User: A histidine sits on a helix of bacterial 6-phospho 3-hexuloisomerase, about a turn from a pair of alanines. How does a 64-residue minibinder meet this site?

The target: METSQYLSEVIKELQFVPQLISDTESEQLIHSIAAANKVFVAGAGRSGFMIRSLAMRLMHMGIQAYVVGETVTPGLSEGDLLIIGSGSGETKSLASMADKAKKLGASLALLTTSPESTIGKLADIIVKLPGAPKDPSNKNYQTIQPMGSLFEQTLLLYGDALVLRTMKLRKLTSESMYGQHANLE

The starting binder: DNMTPEEYFIYFRVYALKQTPAVADPARRGAVKRQAERRLEEIKRKYPGNERLLRRVERIVRSL

Modelled complex:
Amino acid sequence: METSQYLSEVIKELQFVPQLISDTESEQLIHSIAAANKVFVAGAGRSGFMIRSLAMRLMHMGIQAYVVGETVTPGLSEGDLLIIGSGSGETKSLASMADKAKKLGASLALLTTSPESTIGKLADIIVKLPGAPKDPSNKNYQTIQPMGSLFEQTLLLYGDALVLRTMKLRKLTSESMYGQHANLE
Amino acid sequence: DNMTPEEYFIYFRVYALKQTPAVADPARRGAVKRQAERRLEEIKRKYPGNERLLRRVERIVRSL
Repeated sequence: METSQYLSEVIKELQFVPQLISDTESEQLIHSIAAANKVFVAGAGRSGFMIRSLAMRLMHMGIQAYVVGETVTPGLSEGDLLIIGSGSGETKSLASMADKAKKLGASLALLTTSPESTIGKLADIIVKLPGAPKDPSNKNYQTIQPMGSLFEQTLLLYGDALVLRTMKLRKLTSESMYGQHANLE
Repeated sequence: DNMTPEEYFIYFRVYALKQTPAVADPARRGAVKRQAERRLEEIKRKYPGNERLLRRVERIVRSL
């Protein structure tokens, strides 16, 4: 099987994702993002890369969005939102960060395959995403991909879909998202 | 409605406070109201002549 055929298989796996997404959970997340003073995102490894892409799009929409680079998040306070992307919901550094955020009075959202995880038990908003590695009990999707690849791909694409939905709710266009006024003085 | 995209964004940030789980939590409800009040003050400073936007935002704050 060549690279293009493997890409076709990856796309086929992703085709089942939309029917596993809760629009109710997604709307709760959208409203929490809009309501927040500041939005902070965190994730480990490839999940961290995918959640960073969401933060960039939030910034494009005029939201104060930040990527947590350390275990301490300076300036996180009551009225802010921490969004964690974690397949397992068990990463120790992320769990410590989630606990600190809750103690500071911030809201916590988790994008995860595991709502009942350690971080899930702390979260105010949970969005369940598919893509857990090696779940033989789920016959509706299987993956040929290693580790948490399907979850990570879902996290990226879900973030993009969330942005499109947010743009719709706010009556934004791609053009309006970029301040195109040239001040030629 | 005749709101500009910028006005709708400002309105939506206040409207969204009513839609979060925090508003239903007795321990967090007061903080939500204070946050809404601070946003109204900011909007008054930045958009003092926009009476339509201010009235819509004030209505939301009163409902919290």

Reply: The binder's first helix lies over target H31, A34 and A35, while its second reaches N37, E78 and D124. Every structure and outcome here is computed, with no affinity measured.

User: Does binder replacement Y8->W give the target a stronger partner than the baseline, our best design so far?

Reply: No, a roughly equivalent one is predicted. Y8 only grazes target R170, whereas tryptophan rests against L169, R170 and K171, and binder F9 gains contact with target I63. The added contact brings no clear benefit, so Y8 stays.

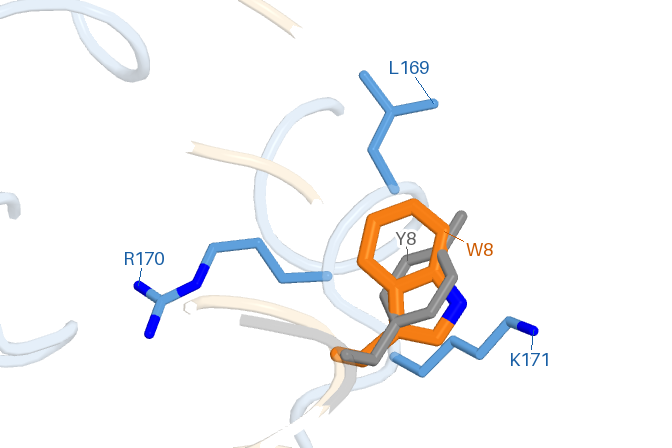
Y8->W beside target L169, R170 and K171, with the old side chain gray, the new one orange and target residues blue. Each close-up shows one of several predicted models, with close polar atoms joined by dashes; the description keeps to bonds found in a majority of the models.

User: Estimate whether T20->E improves, impairs or maintains binding.

Reply: It likely impairs binding severely. T20, in the binder's loop, sits against target S32, and with glutamate the complex cannot be placed reliably. A longer, charged side chain may be hard to accommodate there.

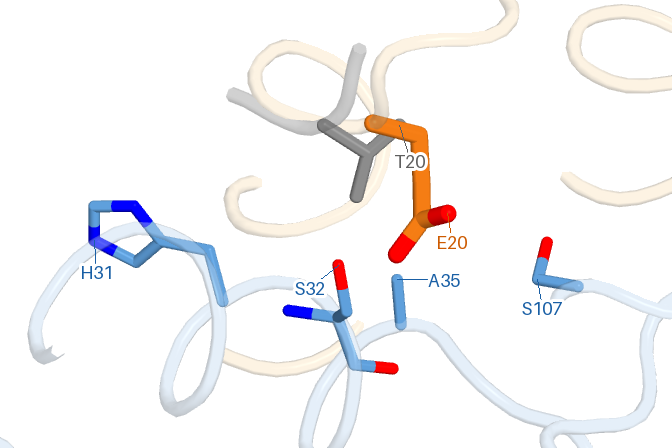
T20->E overlaid on the earlier pose, near target H31, S32, A35 and S107.

User: Predict the effect of F12->M on complex formation.

Reply: Complex formation is predicted to be strongly disfavoured. Binder F12 covers target H31 and A34, but the methionine candidate finds no dependable binding position. Both side chains are hydrophobic, which suggests that the flat, rigid ring matters.

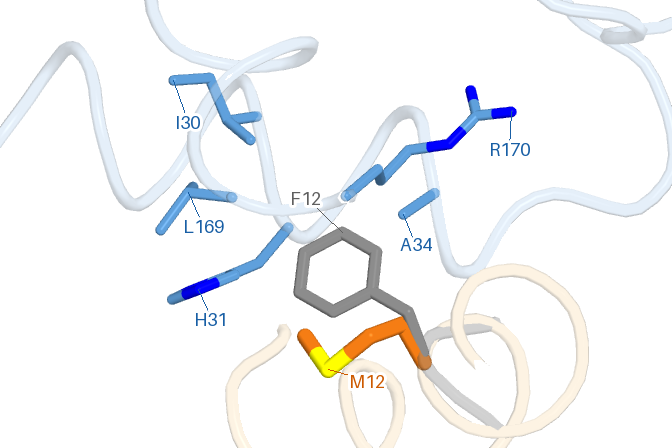
F12->M overlaid on the earlier pose, near target I30, H31, A34, L169 and R170.

User: Does the F12->S/A31->Y candidate hold the target more tightly?

Reply: Seemingly not; its predicted grip loosens greatly, and its placement is uncertain. Serine removes the ring over target H31 and A34, while tyrosine adds bulk where binder A31 meets target E78. Losing the ring could be enough, but the effects are not separated.

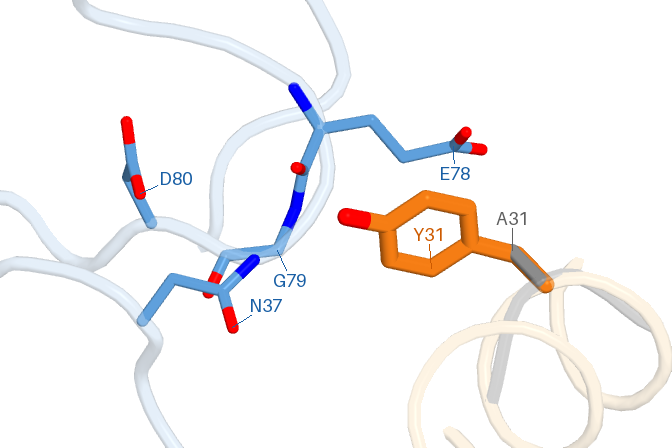
A31->Y overlaid on the earlier pose, near target N37, E78, G79 and D80.

User: By your best estimate, does R28->E strengthen, weaken or preserve binding?

Reply: It weakens binding sharply, by this estimate, leaving no trustworthy model of the complex. Binder R28 forms a salt bridge with target D124 and a hydrogen bond to S107, despite the nearby positive K102. Reversing the charge probably turns attraction to D124 into repulsion.

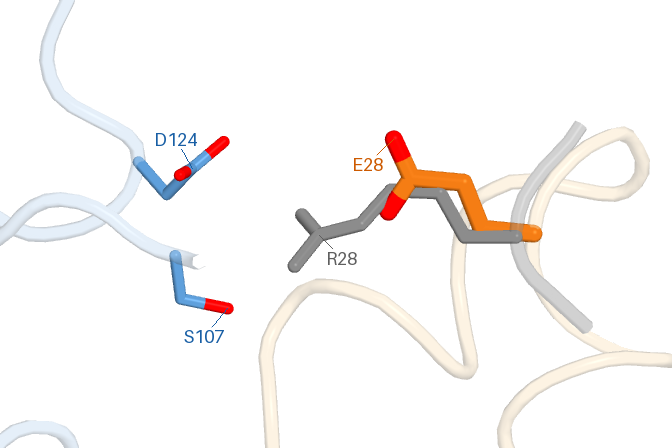
R28->E overlaid on the earlier pose, near target S107 and D124.

User: Does Q19->S make a stronger partner than the baseline?

Reply: No, the prediction is about level. Binder Q19 leans on target H31; serine keeps that contact and adds a hydrogen bond, while binder R13 gains contact with target A34. Either polar side chain seems acceptable, and the baseline is unchanged.

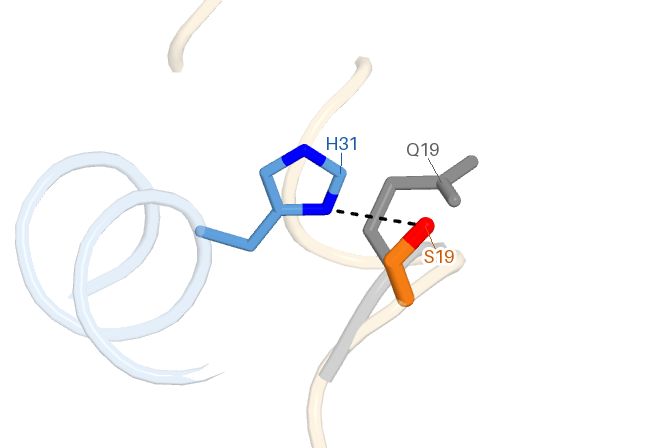
Q19->S beside target H31, with the old binder overlaid on the new pose.

User: Would F9->Y improve, impair or maintain binding?

Reply: It is expected to improve binding. Both rings lie against target R170, and no hydrogen bond appears for the new hydroxyl. Binder Q35 and R39 even lose hydrogen bonds to the backbone of target G79 and A36, respectively. The contacts do not explain the gain, but Y9 joins the baseline.

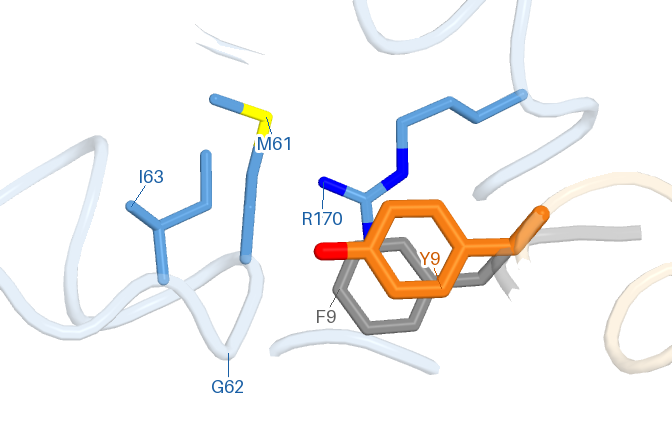
F9->Y beside target M61, G62, I63 and R170.

User: What does A16->V/P21->F do to complex formation?

Reply: It is predicted to disfavour it heavily, with no convincing docked arrangement. Binder A16 nestles among target H31, A34 and A35, where branched valine may not fit. Binder P21 touches target I125, and phenylalanine both adds bulk and removes proline's restraint on the loop. Either could be responsible.

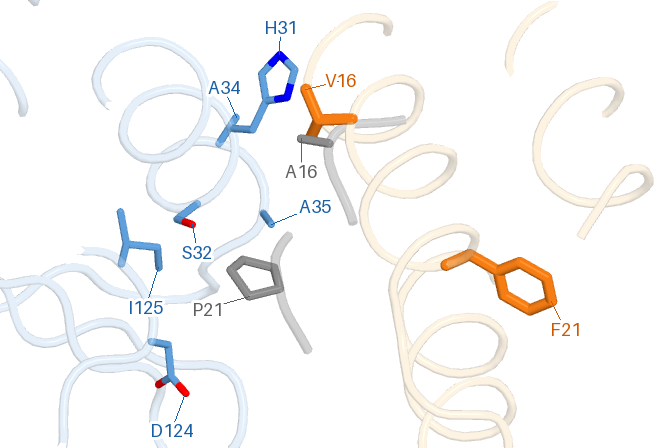
A16->V/P21->F near target H31, S32, A34, A35, D124 and I125.

User: Does F12->Y/T20->I hold on more tightly?

Reply: Seemingly yes, in the model. Binder Y12 keeps the ring on target H31 and A34, adds a hydrogen bond to H31, and trades contact with L169 for T173. Binder I20 retains target S32 and extends to A35, a suitable neighbour for a hydrophobic side chain. Binder R39 also regains its bond to the target's A36 backbone. Both replacements carry forward, though neither can be credited alone.

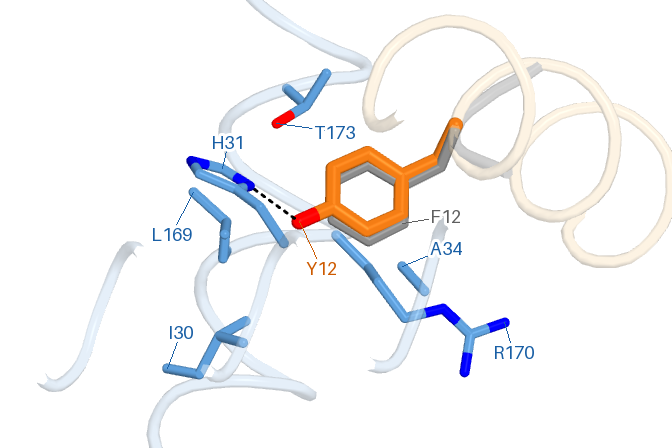
F12->Y near target I30, H31, A34, L169, R170 and T173, with the old binder overlaid on the new pose.

User: What is your estimate for Y9->Q/A16->N: stronger, weaker or preserved binding?

Reply: Much weaker, by this estimate, and the binder's position becomes unclear. Glutamine removes the ring against target R170. Asparagine puts a larger, polar group into the snug spot by target H31, A34 and A35, where it may lack room or bonding partners. This pair cannot apportion the loss.

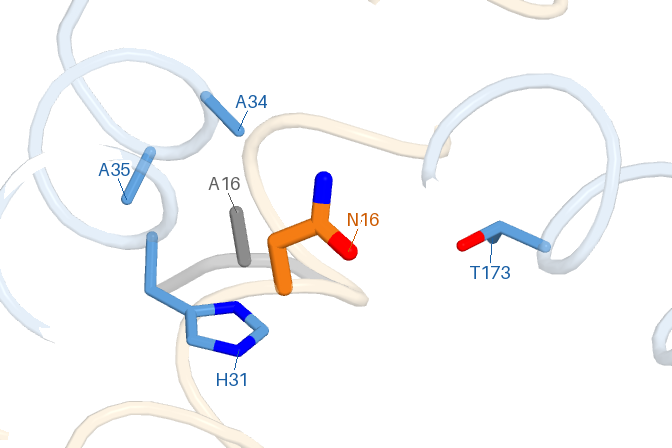
A16->N near target H31, A34, A35 and T173.

User: Does K18->R/I43->E give the target a stronger partner?

Reply: No, a far weaker one is predicted, without a reliable complex. Neither binder K18 nor I43 touches the target consistently, so contacts offer no explanation. One possibility is that a charge replacing hydrophobic I43 unsettles the binder's own fold.

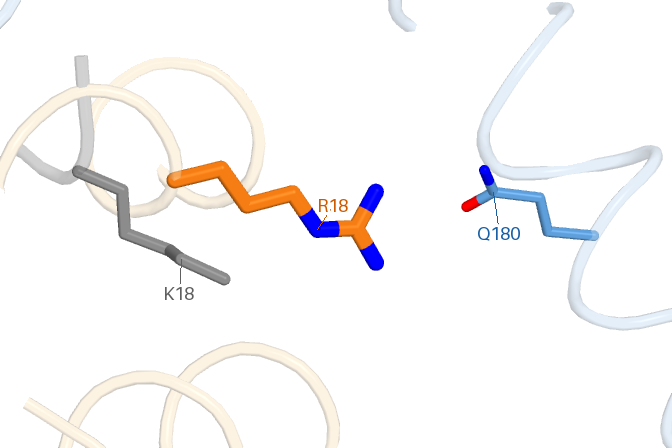
K18->R overlaid on the earlier pose, near target Q180.

User: Estimate whether V23->Y improves, impairs or maintains binding.

Reply: It likely improves binding. Neither side chain at this binder loop position makes lasting contact with the target. Elsewhere, binder Y9 gains contact with target A34, and binder R39 loses its bond to the A36 backbone. Any benefit is presumably indirect, perhaps through loop shape. Y23 enters the baseline.

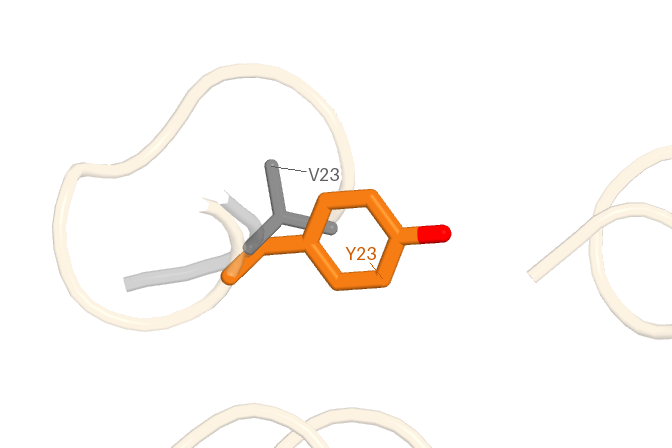
V23->Y, with no target residue close enough to be drawn.

User: Predict how R13->H affects complex formation.

Reply: It is predicted to be strongly disfavoured. Binder R13 lies against target A34 and hydrogen-bonds to the backbone of A34 and A36; histidine keeps only the A34 bond. Binder Y9 also loses contact with target A34, A31 with E78, and Q35 loses its bond to N37. Histidine probably lacks arginine's reach and spread of hydrogen-bond donors.

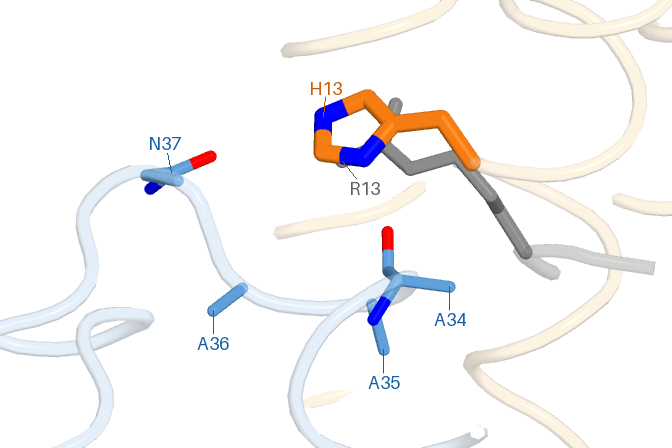
R13->H beside target A34, A35, A36 and N37.

User: Does the candidate with only Y9->Q grip more tightly?

Reply: Seemingly not; its modelled grip loosens. Binder Y9 rests on target A34 and R170. Glutamine gives up A34, hydrogen-bonds to R170's side chain and backbone, and touches L172. Binder Y8 and Y12 gain contacts around R170, but Y12 no longer rests on target H31, nor R13 on A34. New hydrogen bonds apparently cannot make up for that central packing. The drop is smaller than with Y9->Q/A16->N, hinting that A16->N adds harm, although the baselines differ.

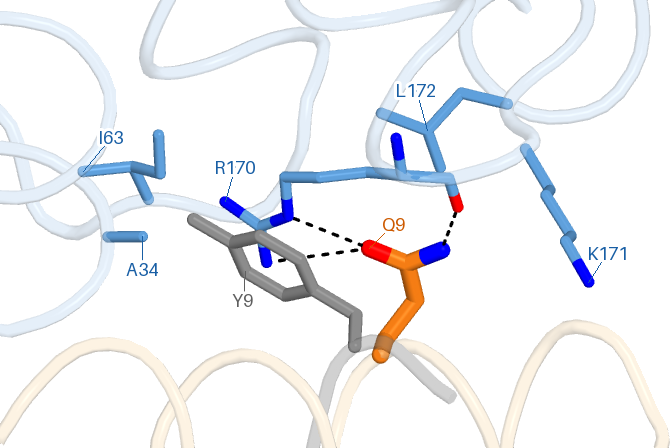
Y9->Q beside target A34, I63, R170, K171 and L172.

User: Do you expect Q35->D/R39->P to strengthen, weaken or preserve binding?

Reply: I expect it to weaken binding greatly, as no credible bound arrangement emerges. Binder Q35 and R39 both hydrogen-bond to target N37 and the A35 backbone, and Q35 also reaches the G79 backbone. Aspartate is shorter and cannot donate such bonds, while proline lacks donors and may kink the second helix. Their separate effects are unknown.

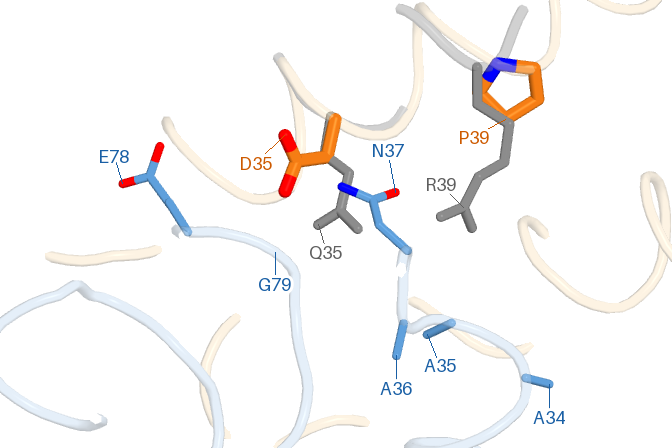
Q35->D/R39->P overlaid on the earlier pose, near target A34, A35, A36, N37, E78 and G79.

User: Is R13->D/R28->L a stronger partner than the baseline?

Reply: No, it is predicted to be much weaker, with its placement unresolved. Aspartate cannot reproduce binder R13's bonds to the backbone of target A34 and A36, and leucine cannot keep binder R28's salt bridge with target D124. Either loss might suffice, given the earlier single replacements at these positions.

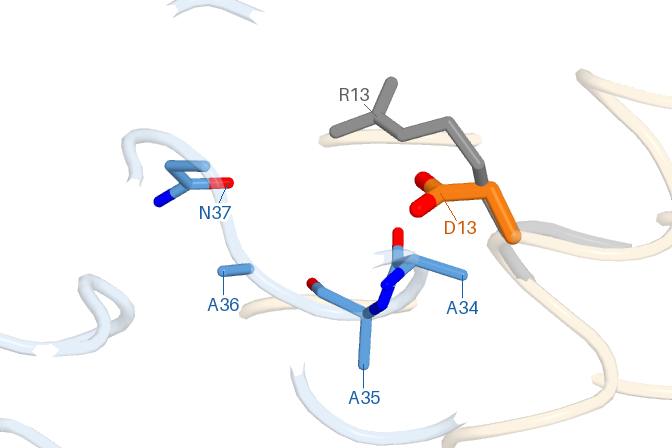
R13->D overlaid on the earlier pose, near target A34, A35, A36 and N37.

User: Which design is best overall?

Reply: The one carrying F9->Y/F12->Y/T20->I/V23->Y. It is predicted to bind far better than the start, and its interface is modelled with confidence.

Its sequence: DNMTPEEYYIYYRVYALKQIPAYADPARRGAVKRQAERRLEEIKRKYPGNERLLRRVERIVRSL

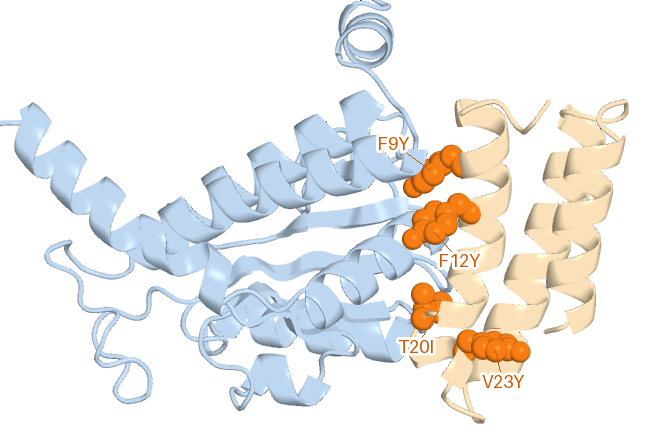
The whole final complex, with the target pale blue, the binder pale orange and side chains that differ from the start as orange spheres.

User: What does this target want from a binder?

Reply: The predictions favour close coverage of target H31, A34 and A35, with an aromatic ring at binder position 12 and probably a small residue at 16, where larger ones appear only in paired replacements. They favour tyrosine at 9 against target A34 and R170, and an uncharged residue such as isoleucine at 20 against S32 and A35. Tyrosine at 23 helps without steady contact.

Around that core, they favour binder R13 for the target's A34 and A36 backbone and R28 for D124. Long hydrogen-bond donors at 35 and 39 appear to suit target N37 and the neighbouring backbone. Positions 8 and 19 tolerate the replacements tried.

The predictions argue against removing the rings at 9 or 12, placing glutamate at 20 or 28, or shortening R13. Extra contacts alone do not ensure better predicted binding, especially when central packing is lost.